Scientist: The target is a bacterial SMI1 / KNR4 family protein: MTLVEQYLEGLKQAYIDNGGEEAWQNLMDTAHGATDADLQALRNRYPQVPESLLDLLRHIDGTYWRDYEKGTVSDLILGADEEMGDYPYYLLSAKQIVATQNEAFDFYADYINREYEEVEIDNRITSDASQLHNWLHFSDCMNNGGTSQLFIDFSPSATGKVGQVVRFLHDPDEMVVIADSFDDYLKMLMKNGYCFVDEMNFE

The starting minibinder is: MSERNREAIERLRAAAERLIDRLEGGEGPEDREIYEDARALYRLLRDNPDMPIASLLNKSPIAREVHELMKAVDRYEILYKYRPP

Backbone model:
């Protein structure tokens, strides 16, 4: 059983345990994996894309208001670090990831350049805003009352790791490294018991 | 309503109000779309005071519209929060 298969099996159980069995069944009935063409475009844009992210997208090609033939999917199947607790996150589709390739640069260049002391930026993150074009945007959050986004960072500072997972949080504005890799990010969510799956999400 | 939901609703309302006030005061971009987005978000939250934020943002008929407006408002706040006119 692959890491992604373990993640999805545990997520299914978390949905069931929190009153989300019907939601899970609807997700499985509606969503499908990304096409080979879309996964190849993703690889072409981000040559270092983790195999586990590609494997996840082969099962579910996104939940971020993603239009499938059978309906639009907006299920919250990811989370973040323990500081974010039960705040759930969307998965971007392969096409959405490529379409938002400039997201980090367009909004966070001044933050990455450390132009504002009010914005807390993890020292594992580069101080060269031009490197933000190398960030892969894979997730957004809706349930904290403000923007939070997750990225894979392929161009860290000297103290960071290539492929580290970065979380942006608006208000207070901060940018932090939450895992050393996408694999470690999924393992963290599993170890924390899928705490972002909450019965209120299914009421 | 949970405490988290109340906090999220108040945060969204406050963000919309700040952007409205800033644009009416002549600060920020000349784009009328930003102003209309902030007002639309404020009205949607006012008109749906009892809905849990998770249901409002994800399960309700207006959830996609709320999400898009919230992101637009937050993105403009991020761009202009620390930049003087």
């Amino acid at each position: 059983m692959t890491l992604v298969e373990q993640y999805l099996e545990g997520l299914k159980q978390a949905y069931i345990d929190n009153g989300g069995e019907e939601a899970w069944q609807n997700l499985m009935d509606t969503a499908h994996g990304a096409t080979d063409a879309d996964l190849q475009a993703l690889r072409n844009r981000y040559p270092q894309v983790p195999e586990s992210l590609l494997d996840l997208l082969r099962h579910i090609d996104g939940t971020y208001w993603r239009d499938y033939e059978k309906g639009t999917v907006s299920d919250l199947i990811l989370g973040a670090d323990e500081e974010m607790g039960d705040y759930p996150y969307y998965l971007l589709s392969a096409k959405q990831i490529v379409a938002t390739q400039n997201e980090a640069f367009d909004f966070y260049a001044d933050y990455i350049n450390r132009e504002y002391e009010e914005v807390e930026i993890d020292n594992r993150i580069t101080s060269d805003a031009s490197q933000l074009h190398n960030w892969l945007h894979f997730s957004d959050c809706m349930n904290n009352g403000g923007t939070s986004q997750l990225f894979i960072d392929f161009s860290p500072s000297a103290t960071g790791k290539v492929g580290q997972v970065v979380r942006f949080l608006h208000d207070p504005d901060e940018m932090v490294v939450i895992a050393d890799s996408f694999d470690d990010y999924l393992k963290m969510l599993m170890k924390n018991g899928y705490c972002f799956v909450d019965e209120m999400n299914f009421e | 309503m949970s405490e988290r939901n109340r906090e999220a609703i108040e945060r969204l309302r406050a963000a919309a109000e700040r952007l409205i006030d800033r644009l009416e005061g002549g600060e920020g971009p000349e784009d009328r779309e930003i102003y209309e987005d902030a007002r639309a978000l404020y009205r949607l939250l006012r008109d749906n005071p009892d809905m849990p934020i998770a249901s409002l943002l994800n399960k309700s008929p207006i959830a996609r519209e709320v999400h898009e407006l919230m992101k637009a408002v937050d993105r403009y706040e991020i761009l202009y929060k620390y930049r003087p006119p």

All structures and binding effects discussed here are predictions, not experimental findings.

What happens to affinity for the target when N5L is introduced into the binder?

Colleague: Predicted affinity holds steady. N5, on the binder's first helix, only grazes target M200, and leucine finds no lasting contact there. The starting design remains the parent sequence.

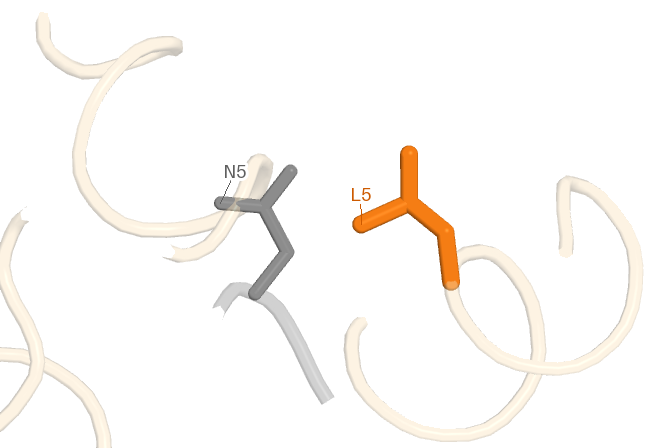
N5L, with the old binder overlaid on the new pose, the old side chain gray and the new one orange; target residues, blue in close-ups, are too distant to appear. Dashes in these pictures mark polar contacts in a single prediction; the description keeps to bonds found in a majority of the models.

Scientist: Is the I53Y mutant predicted to improve on the parent sequence?

Colleague: No, the two are roughly equal. On helix 3, isoleucine brushes target N143, while tyrosine rests against it and hydrogen-bonds to the backbone of target M142. These contacts bring no clear benefit, so I53 stays.

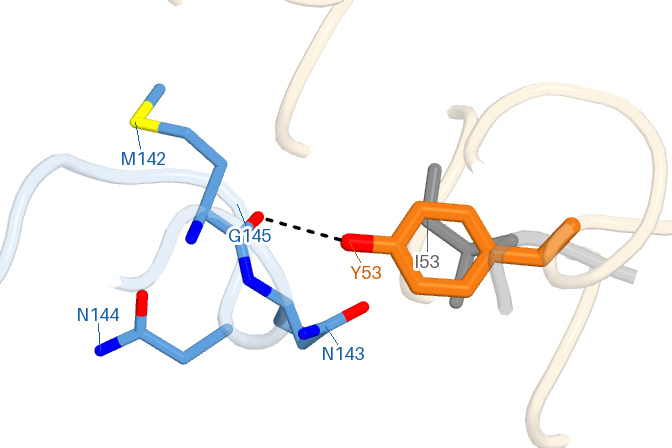
I53Y beside target M142, N143, N144 and G145.

Scientist: Would A15K/I53L/A54F be worth keeping for binding purposes?

Colleague: Yes, predicted binding improves greatly. On helix 3, A54 hardly reaches the target, whereas phenylalanine lies against target L76, N143 and N201. On helix 1, K15 hydrogen-bonds to the backbone of target G145, where alanine has no stable contact. L53 remains peripheral, and binder N58 gains a hydrogen bond to target N143.

The ring plausibly fills space that alanine leaves empty, but the credit can't be divided among the mutations. This mutant becomes the parent sequence.

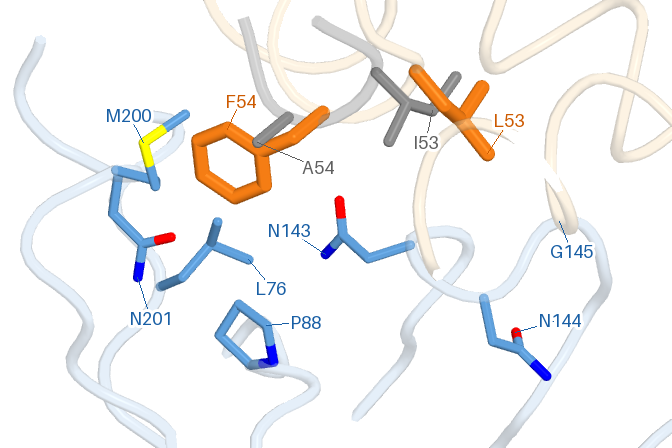
A54F and I53L among target L76, P88, N143 to G145, M200 and N201.

Scientist: Say we put R11Q/F54S/D74T into the binder. Gain, loss, or no real change?

Colleague: A large predicted loss. Q11 lacks arginine's hydrogen bond to the backbone of target N144, and the small S54 gives up the ring's packing. On helix 4, T74 still sits against target T147 and H170 but loses aspartate's hydrogen bonds to T147. Any of these could contribute, and none is kept.

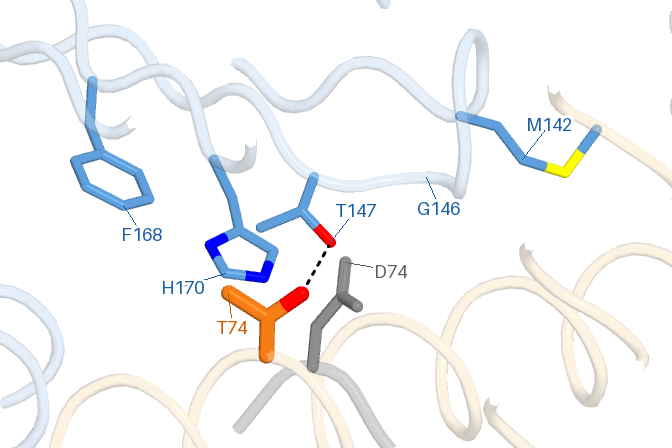
D74T near target M142, G146, T147, F168 and H170.

Scientist: Does R4F/L12V/A63G retain less affinity than the parent sequence?

Colleague: Yes, it is predicted to retain less. On helix 1, F4 still leans on target Y87 but cannot reproduce arginine's hydrogen bond to it or the salt bridge with target D86. V12 loses a faint contact with target G145, and G63 only skims target W65, where alanine packs. Glycine may also loosen helix 4, though these effects can't be separated. The parent sequence stays.

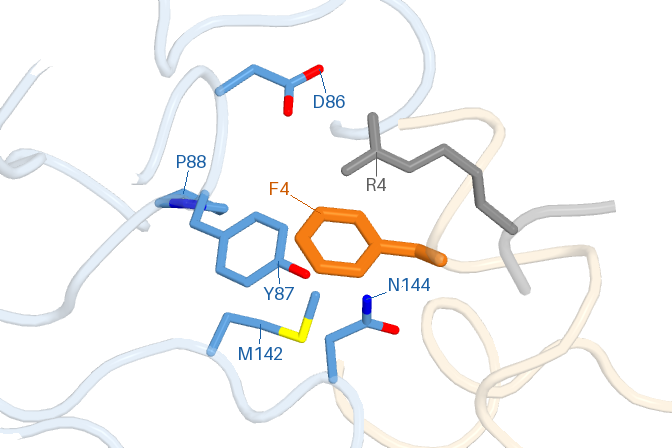
R4F near target D86, Y87 and P88, with the old binder overlaid on the new pose.

Scientist: Does F54W/H67R/K71V do anything to binding at all?

Colleague: Not really, it is predicted to be neutral. W54 keeps contact with target L76 and N201 and adds a hydrogen bond to the N201 backbone. On helix 4, R67 trades histidine's contacts with target Y64 and M142 for target W65. V71 loses lysine's hydrogen bond to target Y64 and salt bridge with target D140. Gains may offset losses, and the mutant isn't adopted.

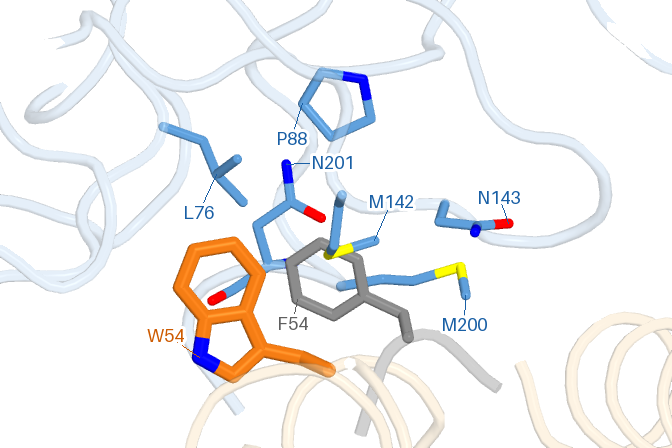
F54W among target L76, P88, M142, N143, M200 and N201.

Scientist: What happens to affinity with N58I?

Colleague: Predicted affinity falls, so N58 stays. This helix 3 asparagine hydrogen-bonds to target Y90 and N143. Isoleucine can do neither and settles against target L76, while binder F54 loses its packing on target L76 and N143. The site seems to need the amide's hydrogen bonding more than added hydrophobic surface.

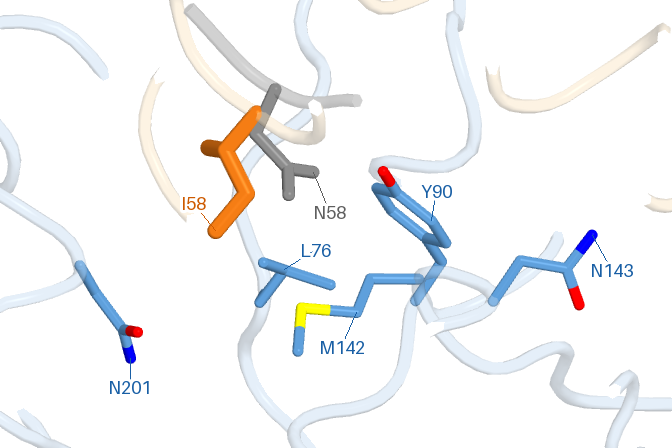
N58I with target L76, Y90, M142, N143 and N201.

Scientist: Is R75A expected to be an improvement on the parent sequence?

Colleague: No, it comes out about equal and isn't kept. R75, on helix 4, forms a salt bridge with target E103 and lies against target F107. Alanine keeps only the F107 contact. The bridge may be dispensable, or a new one between binder K81 and target D171 may compensate.

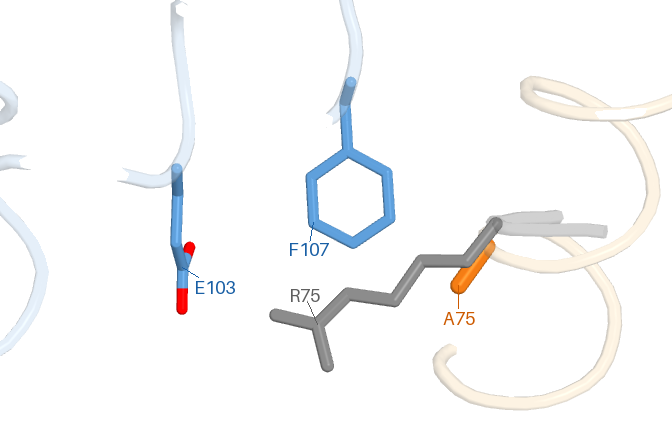
R75A beside target E103 and F107.

Scientist: If K15N/L53T/A63K were adopted, would it be worth keeping?

Colleague: No, predicted binding declines sharply. N15 loses lysine's hydrogen bond to the backbone of target G145, and T53 loses leucine's light touch on the same loop. K63 lies against target W65, as alanine does. The binder also shifts, and its F54 leaves target L76 and N201. That rearrangement may explain the decline, but no single mutation can be blamed.

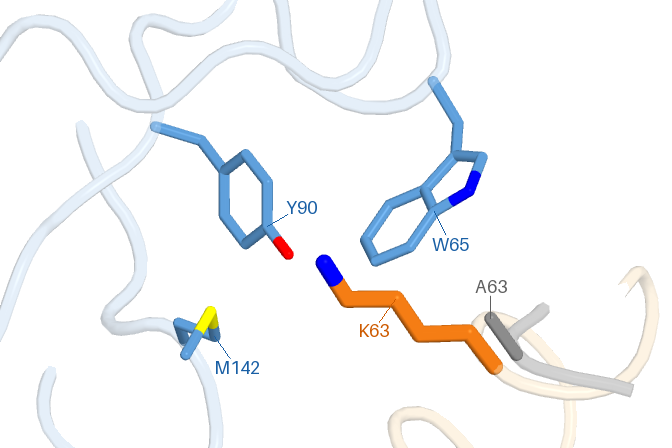
A63K near target W65, Y90 and M142.

Scientist: Say we engineer in L57R/K59N/Y82G. Gain, loss, or no real change?

Colleague: No real change in predicted binding, although the binder sits differently. On helix 3, R57 trades leucine's packing on target M142 for contact with target A23 and a salt bridge with target D75. N59 hydrogen-bonds to target S74 and the T72 backbone, where lysine reaches the backbone of target N201 and E203.

On helix 4, G82 loses all of tyrosine's contacts with target Y111, Y116, V119 and D173. The contacts don't readily explain why so much change costs so little. The parent sequence stands.

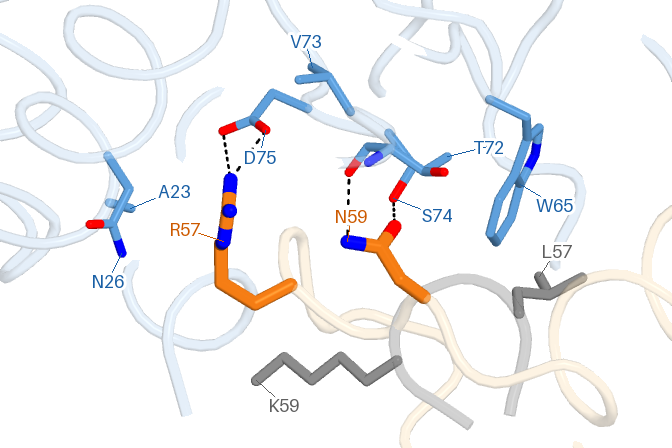
K59N and L57R near target A23, T72, S74 and D75, with the old binder overlaid on the new pose.

Scientist: Does the R75F mutant retain less affinity than the parent sequence?

Colleague: No, it is predicted to hold more. Phenylalanine gives up the salt bridge with target E103 but packs against target E103, F107 and Q149. Since alanine here is neutral, the benefit probably comes from the ring's broad packing surface rather than from removing the charge. R75F joins the parent sequence.

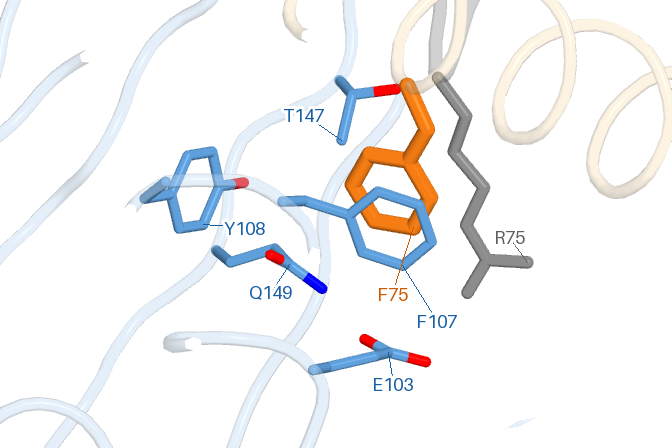
R75F among target E103, F107, Y108, T147 and Q149.

Scientist: Does L12H/L57R/F75Y affect binding at all?

Colleague: Not really, the prediction is neutral. H12 keeps leucine's contact with target G145 and adds hydrogen bonds to its backbone and to target N143. R57 leaves target M142 and N143 for a salt bridge with target E22 and contacts with target F202 and E203. Y75 packs only against target F107. The binder moves and its F54 loses packing, which may cancel the polar gains. None of these mutations is carried forward.

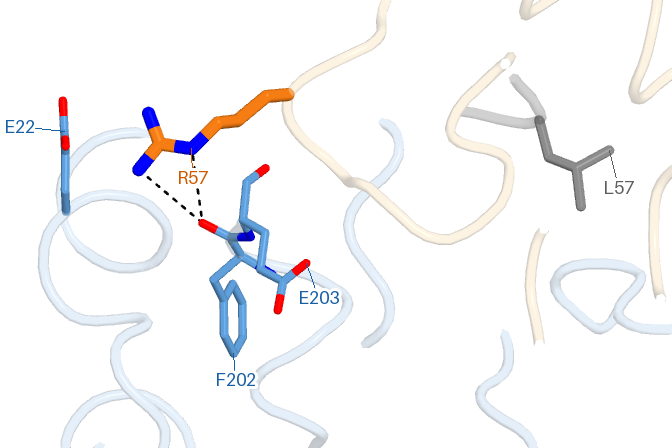
L57R near target E22, F202 and E203, with the old binder overlaid on the new pose.

Scientist: What happens to affinity when N58D is introduced?

Colleague: It is predicted to fall. Asparagine touches target L76 and hydrogen-bonds to target Y90 and N143, whereas aspartate holds no stable contact, and binder F54 loses its usual packing too. Aspartate is similar in size but charged, and like isoleucine it has no side-chain hydrogen-bond donor. That shared lack may explain both declines, and N58 stays.

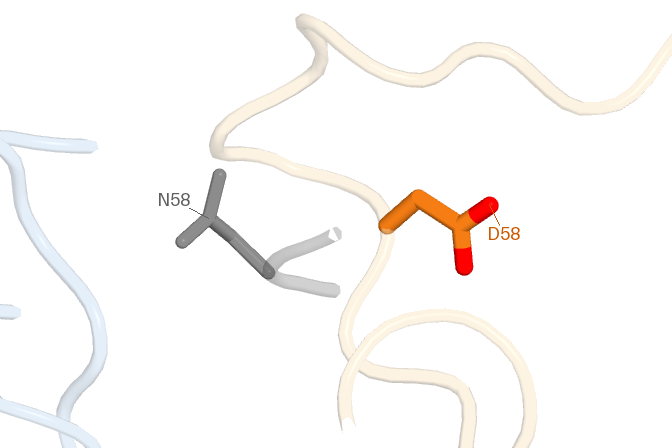
N58D, with the old binder overlaid on the new pose and no target residue near enough to show.

Scientist: Is H67F predicted to improve on the parent sequence?

Colleague: No, it is a large step backward. Phenylalanine keeps histidine's packing against target Y64 and M142 and adds target C141, but it cannot hydrogen-bond to Y64. Binder L57 and N58 also lose contact with target N143. A polar group seems to suit this site better than a plain ring, so H67 remains.

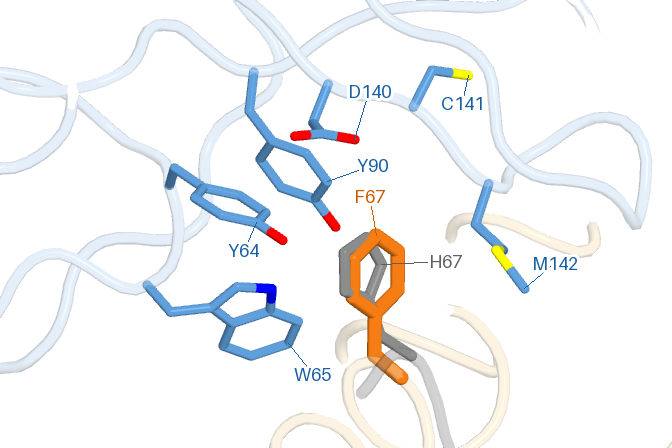
H67F among target Y64, W65, Y90 and D140 to M142.

Scientist: Would L12I/A63I/K81Y be worth keeping?

Colleague: Not especially; predicted binding barely changes. I12 and I63 meet target G145 and W65 respectively, like the residues they replace. On helix 4, Y81 loses lysine's salt bridge with target D173, and the binder repositions. The contacts don't show why this is tolerated, and the parent sequence is unchanged.

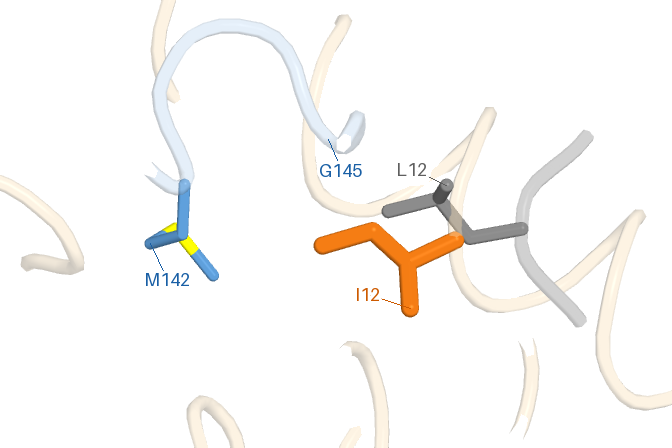
L12I beside target M142 and G145.

Scientist: Say we introduce K59H. Gain, loss, or no real change?

Colleague: A predicted loss, so K59 stays. Lysine hydrogen-bonds to the backbone of target N201 and E203, while histidine only brushes that end of the target, perhaps because it is shorter. Asparagine is short too, but its neutral result comes with other mutations and new partners in a different pose.

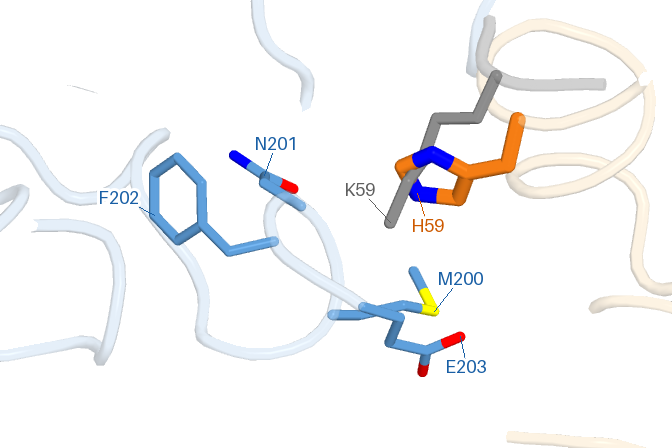
K59H near target M200 to E203.

Scientist: Which design comes out best overall?

Colleague: The one carrying A15K/I53L/A54F/R75F, which is predicted to bind far better than the start and has a confidently modelled interface. Its sequence is: MSERNREAIERLRAKAERLIDRLEGGEGPEDREIYEDARALYRLLRDNPDMPLFSLLNKSPIAREVHELMKAVDFYEILYKYRPP

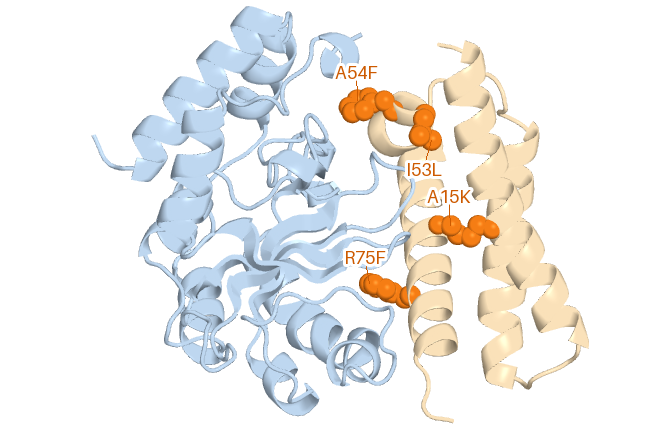
The final complex, with the target pale blue, the binder pale orange and side chains that differ from the start as orange spheres.

Scientist: What does this target want from a binder?

Colleague: The predictions favor an interface carried by helices 3 and 4, combining aromatic packing with specific hydrogen bonds. Phenylalanine at binder position 75, against target E103, F107 and Q149, is the one gain traced to a single mutation. A large aromatic at position 54, against target L76 and N201, also looks favorable, though it is never changed alone.

Among the binder's polar residues, the predictions favor the N58 amide facing target Y90 and N143, the long K59 side chain reaching the target's C-terminal backbone, and H67 bonding to target Y64. Binder D74 may matter similarly at target T147, but that evidence comes from a combined mutant. Binder R64, M70, I78 and L79 also make contacts but are untested, while changes at positions 57, 71, 81 and 82 are tolerated in combination.

The predictions argue against isoleucine or aspartate at 58, histidine at 59 and especially phenylalanine at 67, as well as the combinations R11Q/F54S/D74T, K15N/L53T/A63K and R4F/L12V/A63G. They favor adding packing while preserving the hydrogen bonds made by binder positions 58, 59 and 67.